Side-chain choices in a minibinder for a bacterial DUF86 protein

We start with a 66-residue minibinder, two helices joined by an acidic loop, which the prediction cannot seat reliably on its target, a bacterial DUF86 domain-containing protein. Every structure and binding effect here is computed, with nothing measured.

The target: MDNVKNDAYYIKRLKQDLEFVVTHMKNVDIEELNANEVLLDSMLFRMIQISENAKKLSDEYKLHRGNVPWNAIYGLRNRIVHDYGNVDLNVVFETLKPDIPELLEII

The starting design: QNNYKSLSSSEKEEALKKAEAEVKAIYKKVMAALAADDDDDDFFSDDLVDEFISSFENYYDALEAL

Predicted starting complex, target first:
């Protein structure tokens, strides 16, 4: 039947993840992100989910979305996590604050 | 369920600490999975994702009640 995870399923999850980030990063600057461990942890988790859901999209879907930086999205996990889970806060903030809202608009 | 606004100030602070601990516990599982470099399956189940979202929203509800 139609209970199969397909492009529509992964796009729905992807947009939910992107919207979650946009909502909770509203009015947040880098100092607030650094000071709020719960917020930072939650945002890192959503970035990983964004990367994983994007990997599941079909090549056909991605072909029709050539303006989306698919390779950059796939690499979100590696952009944010260093040795033993150390986090590059500047990279994380630039991903969360400007890049994610721009991605939500084109995906 | 989580009607934090009816609690006393000390109860609100305790509820916030419990909510924070819950988010951190789930995040620990996430970071352990990342370090383990797990296989190709859906990296996090829909249930784990929903659990994390719920715990995070509960944390913010507790925080706003203060």
């Amino acid at each position: 039947m139609d209970n199969v995870k397909n492009d529509a399923y992964y796009i729905k999850r992807l947009k939910q993840d992107l919207e979650f980030v946009v909502t909770h990063m509203k009015n947040v600057d880098i100092e607030e992100l650094n000071a709020n461990e719960v917020l930072l942890d939650s945002m890192l988790f959503r970035m990983i989910q964004i990367s994983e859901n994007a990997k599941k999209l079909s090549d056909e879907y991605k072909l029709h979305r050539g303006n989306v930086p698919w390779n950059a999205i796939y690499g979100l996990r590696n952009r944010i996590v260093h040795d033993y889970g150390n986090v590059d806060l500047n990279v994380v903030f630039e991903t969360l604050k400007p890049d994610i809202p721009e991605l939500l608009e084109i995906i | 369920q989580n009607n934090y606004k009816s609690l006393s100030s000390s109860e609100k602070e305790e509820a916030l600490k419990k909510a924070e601990a819950e988010v951190k516990a789930i995040y620990k599982k996430v970071m352990a999975a990342l370090a383990a470099d797990d296989d190709d399956d859906d990296f996090f189940s829909d249930d784990l994702v929903d659990e994390f979202i719920s715990s995070f929203e509960n944390y913010y509800d507790a925080l706003e009640a203060l």

Each candidate is made from the best design so far, the incumbent. With Phe43Tyr+Phe52Asn+Phe56Ile+Tyr60Ser, the binder is predicted to bind less avidly. These substitutions add a hydroxyl in the loop and strip three aromatic rings from the second helix. Neither design has a dependable placement, so contacts cannot explain the difference, and we keep the start.

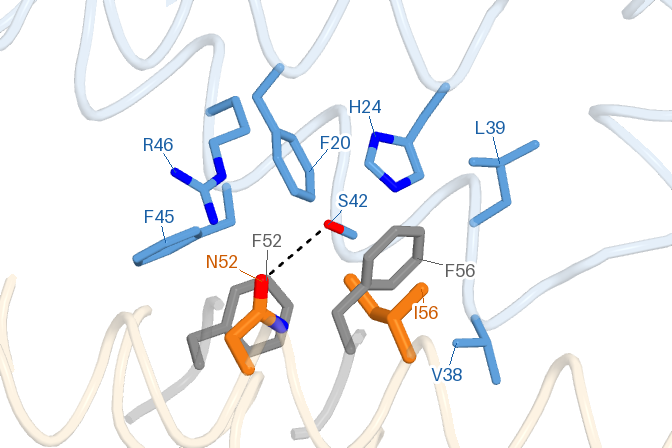
Phe56Ile and Phe52Asn near target Phe20, Ser42 and Phe45, with old side chains gray, new ones orange and target residues blue. The close-ups each come from a single predicted structure, whose polar contacts are dashed; only those that persist from model to model count as bonds in the text.

The model's answer for Tyr27Phe+Asp37Leu+Asp39Pro+Asp42Glu is greatly improved binding. The binder now settles into place. Phe27, in its first helix, nestles among target Asp41, Leu44, Phe45 and Tyr84, a largely nonpolar patch. In the loop, Leu37 just grazes target Arg77, the Pro39 backbone hydrogen-bonds to that arginine, and Glu42 rests against target Lys56. This comparison cannot divide the credit, and all four substitutions pass into the new incumbent.

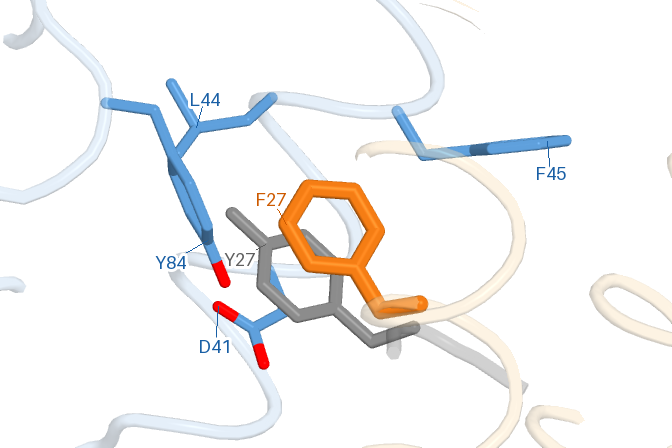
Tyr27Phe among target Asp41, Leu44, Phe45 and Tyr84.

If Tyr60Phe is introduced, the computed verdict is impaired binding. Tyr60, in the second helix, leans on target His24, whereas phenylalanine finds no lasting partner. The hydroxyl may help hold the ring in position, and tyrosine stays.

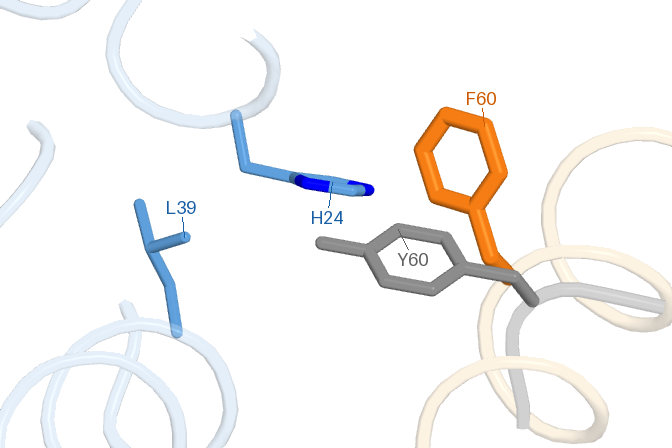
Tyr60Phe beside target His24 and Leu39.

Here's what Phe56Asp does: it raises predicted affinity. The old ring, in the second helix, lies against target Phe20, Val38 and Ser42. Aspartate instead hydrogen-bonds to Ser42 and forms a salt bridge with target Arg46, while binder Tyr60 picks up the contact with Phe20. Matching polar partners seems to be worth more here than covering them with a ring. This becomes the incumbent.

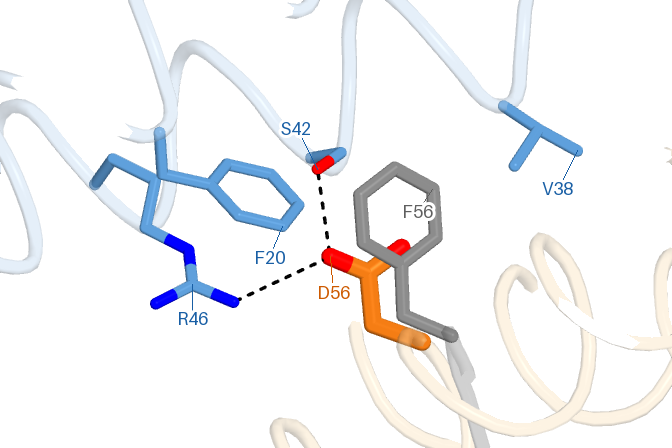
Phe56Asp with target Phe20, Val38, Ser42 and Arg46.

With Phe43Asn, the binder is expected to bind much as before. This loop position still touches target Glu52 but loses its backbone hydrogen bond there. Binder Asp38 and Pro39 also give up backbone bonds, while Glu42 gains one to target Arg77 and binder Phe44 reaches target Phe45 and Ile48. The gains and losses apparently cancel, so the incumbent keeps Phe43.

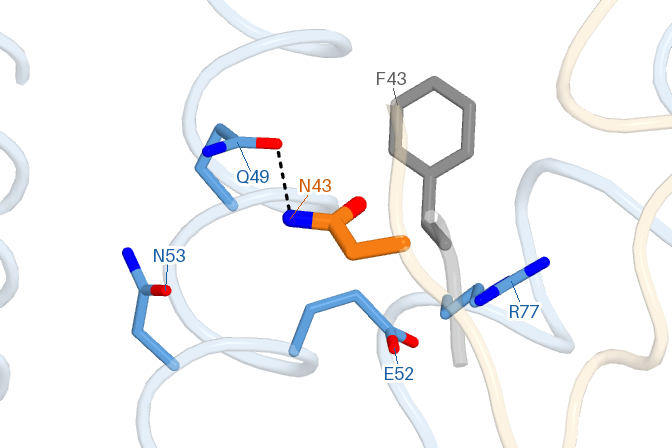
Phe43Asn near target Gln49, Glu52, Asn53 and Arg77.

For Phe27Ala, the model reports impaired binding. Alanine still touches target Asp41 but cannot reach Leu44, Phe45 or Tyr84. Along the same helix, binder Glu20 parts from target Val38, and Met31 from target Ile80 and Val81. The ring probably helps seat the whole helix, and we retain it.

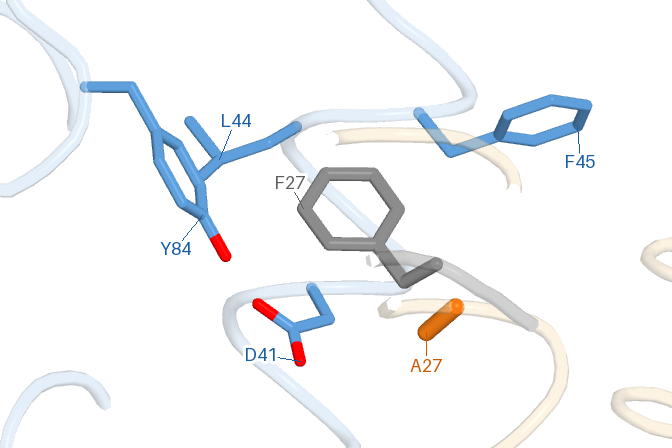
Phe27Ala facing target Asp41, Leu44, Phe45 and Tyr84.

If we introduce Glu20Phe+Val23Phe+Met31Arg+Asp56Phe, the predicted verdict is severe impairment. In the incumbent's first helix, Glu20 and Val23 meet target Val38, and Met31 lies on target Ile80, Val81 and Tyr84. The candidate has no reliable placement. Crowding, a charge on a nonpolar patch and the loss of Asp56's salt bridge could each contribute, and none of these substitutions is kept.

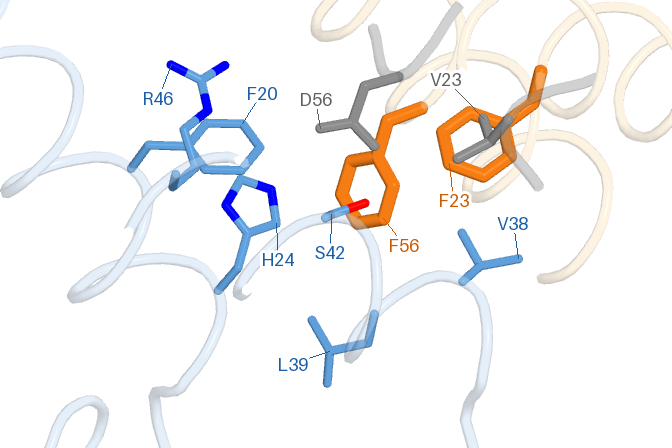
Asp56Phe and Val23Phe near target Phe20, Val38, Ser42 and Arg46.

What Tyr59Trp does is lower modelled affinity sharply. Tyr59, in the second helix, rests on target Val38, and with tryptophan the binder's position becomes uncertain. The double ring may be the wrong shape for this spot. The incumbent stands.

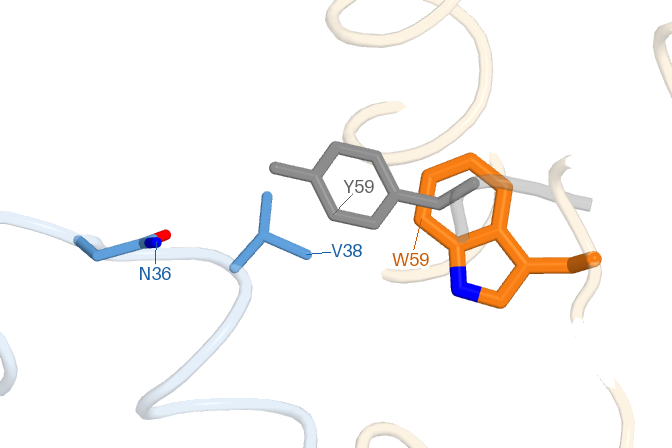
Tyr59Trp, overlaid on the incumbent's pose, beside target Asn36 and Val38.

With Asp56Ile, the prediction is that the binder holds on less avidly. Isoleucine touches target Phe20 and Ser42 but can supply neither the hydrogen bond nor the salt bridge, and binder Pro39 loses its backbone bond to target Asn78. Nonpolar contact again looks a poor exchange for aspartate, which stays.

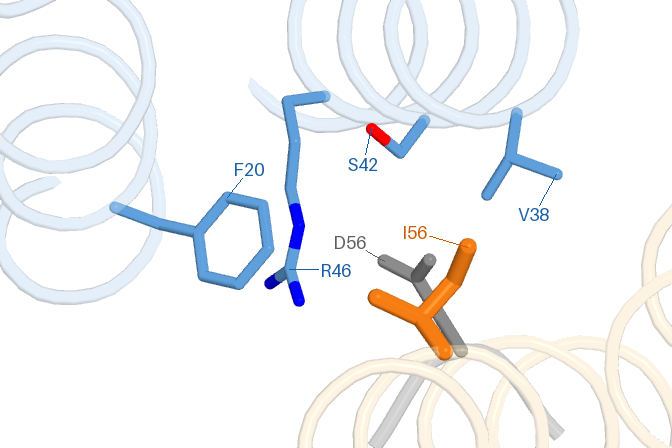
Asp56Ile with target Phe20, Val38, Ser42 and Arg46.

The model's output for Leu34Trp is badly impaired binding. Leu34, late in the first helix, fits among target Ile48, Arg77 and Val81. With tryptophan no trustworthy arrangement emerges, plausibly because the space cannot take so large a ring. We keep leucine.

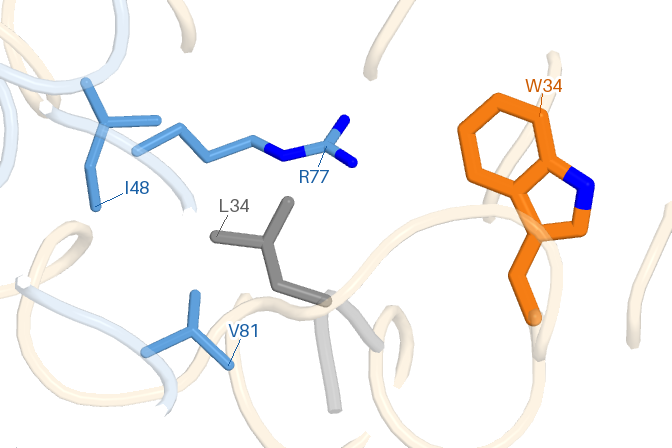
Leu34Trp, overlaid on the incumbent's pose, among target Ile48, Arg77 and Val81.

If Ile53Gln goes in, the computed verdict is impairment. Both side chains reach from the second helix to target Phe45, and binder Asp56 even gains contact with target Phe20, so the contacts alone do not explain the loss. A polar amide may simply suit the Phe45 ring less well. Isoleucine remains.

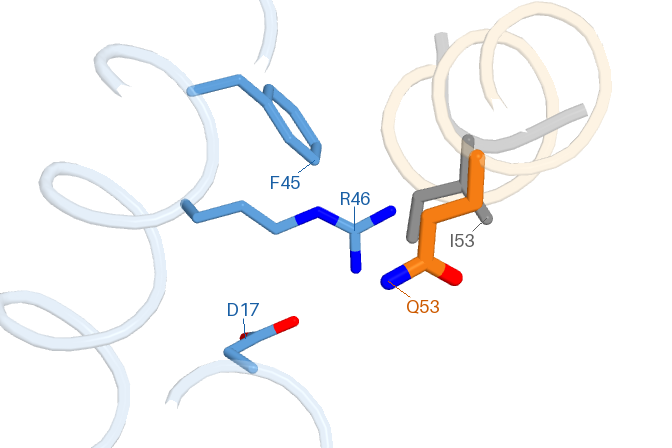
Ile53Gln near target Asp17, Phe45 and Arg46.

Here's what Asp56His does: it lowers predicted affinity steeply. Histidine touches target Ser42 without the hydrogen bond, the salt bridge to target Arg46 disappears, and binder Pro39 lets go of target Asn78. Polarity alone appears insufficient, which points to aspartate's charge and compact shape. The incumbent holds.

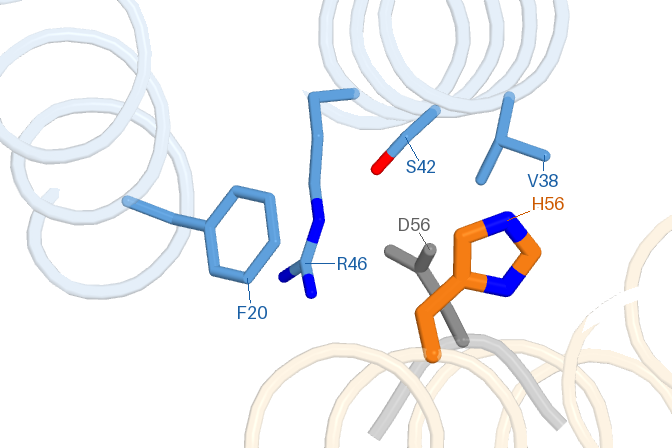
Asp56His with target Phe20, Val38, Ser42 and Arg46.

With Phe27Arg, the binder is expected to bind far less avidly. Arginine makes a salt bridge with target Asp41 but abandons Leu44, Phe45 and Tyr84, and binder Lys24 loses its own bridge to target Glu37. New contacts from binder Leu34, Phe43 and Phe44 do not compensate. A charge pair apparently cannot replace the nonpolar packing, so Phe27 stays.

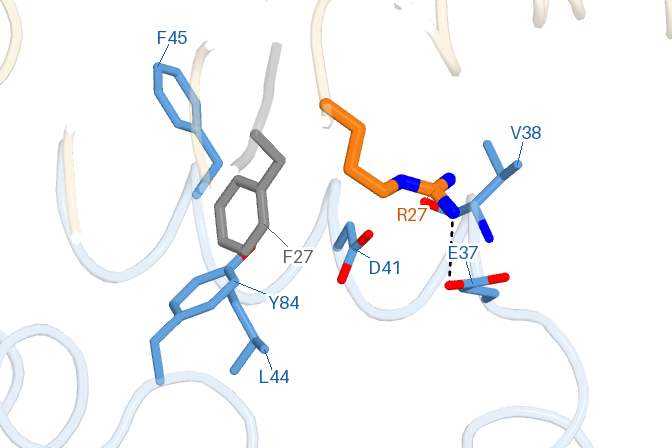
Phe27Arg among target Glu37, Asp41, Leu44, Phe45 and Tyr84.

For Tyr59Met, the model returns greatly impaired binding. Once the tyrosine against target Val38 is gone, the binder cannot be placed with confidence. Since a flexible chain and a larger ring both fare poorly, tyrosine's particular shape or its hydroxyl probably matters, and we keep it.

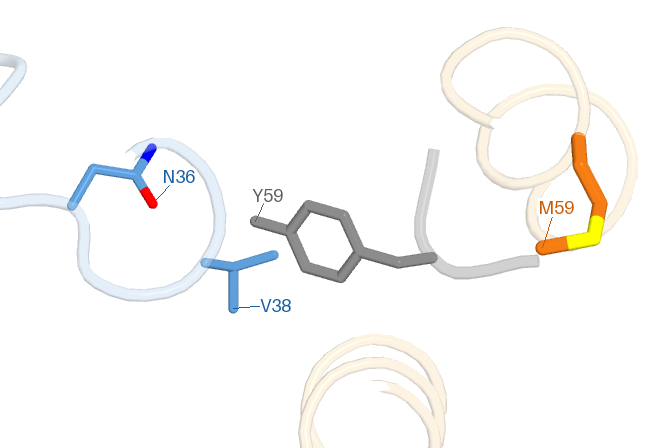
Tyr59Met, overlaid on the incumbent's pose, beside target Asn36 and Val38.

If Phe27Tyr is introduced, the predicted verdict is a large impairment. The ring keeps target Asp41 but trades Leu44, Phe45 and Tyr84 for Val38 and Ser42. Binder Val23 loses its contact, and Pro39 and Phe43 lose backbone bonds to target Asn78 and Glu52. The nonpolar patch seems unable to accommodate a hydroxyl. This reversal isolates one of the four substitutions we adopted together, and shows that Phe27, which stays, matters in its own right.

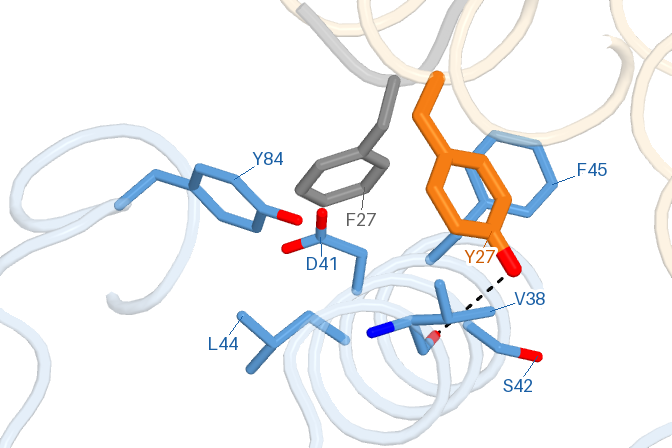
Phe27Tyr among target Val38, Asp41, Ser42, Leu44, Phe45 and Tyr84.

What Phe44Leu does is raise computed affinity substantially. Phenylalanine at this loop position has no consistent partner, while leucine lies against target Glu52 and hydrogen-bonds to it through the backbone. Binder Phe43 gives up its own bond to Glu52 but gains target Lys55 and Lys56. Target Arg77 exchanges backbone bonds with binder Pro39 and Asp41 for one with Glu42. The smaller side chain probably lets the loop settle more favorably, and this candidate becomes the incumbent.

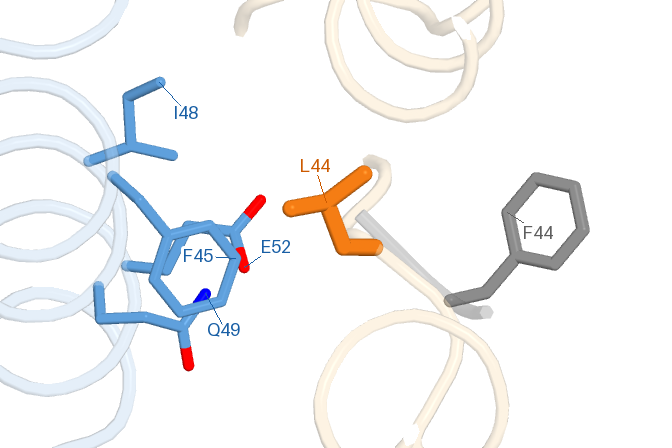
Phe44Leu near target Phe45, Ile48, Gln49 and Glu52.

The best design overall therefore carries Tyr27Phe+Asp37Leu+Asp39Pro+Asp42Glu+Phe44Leu+Phe56Asp. It has a confidently modelled interface and is predicted to bind far better than the start.

Its sequence: QNNYKSLSSSEKEEALKKAEAEVKAIFKKVMAALAALDPDDEFLSDDLVDEFISSDENYYDALEAL

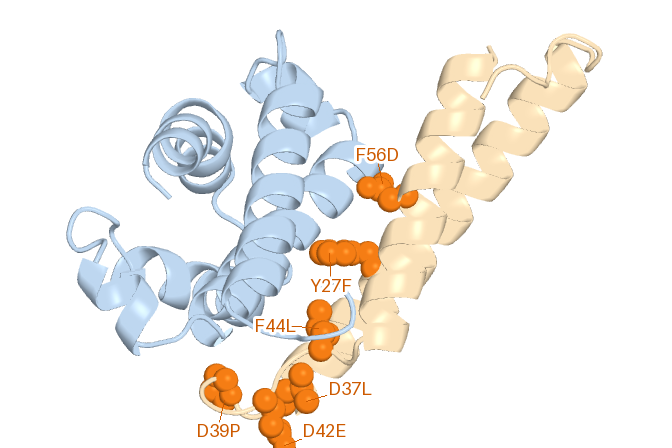
The whole complex, with the target pale blue, the binder pale orange and side chains that differ from the start as orange spheres.

So what does this target want? On the binder's first helix, the predictions favor nonpolar side chains of well-matched size: Phe27 against target Leu44 and Phe45, and Leu34 against target Ile48 and Val81. Binder Met31 and the Lys24 salt bridge extend that face, though neither is tested alone. On the second helix, they favor Ile53 on target Phe45, a small acid at 56 for target Ser42 and Arg46, Tyr59 on target Val38, and Tyr60 on target Phe20 and His24. In the loop, whose backbone bonds to target Glu52 and Arg77, they prefer leucine to phenylalanine at 44.

The predictions argue against shrinking binder position 27 or giving it a hydroxyl or positive charge, against tryptophan at 34 and glutamine at 53, against nonpolar residues or histidine at 56, and against the replacements tried for Tyr59 and Tyr60.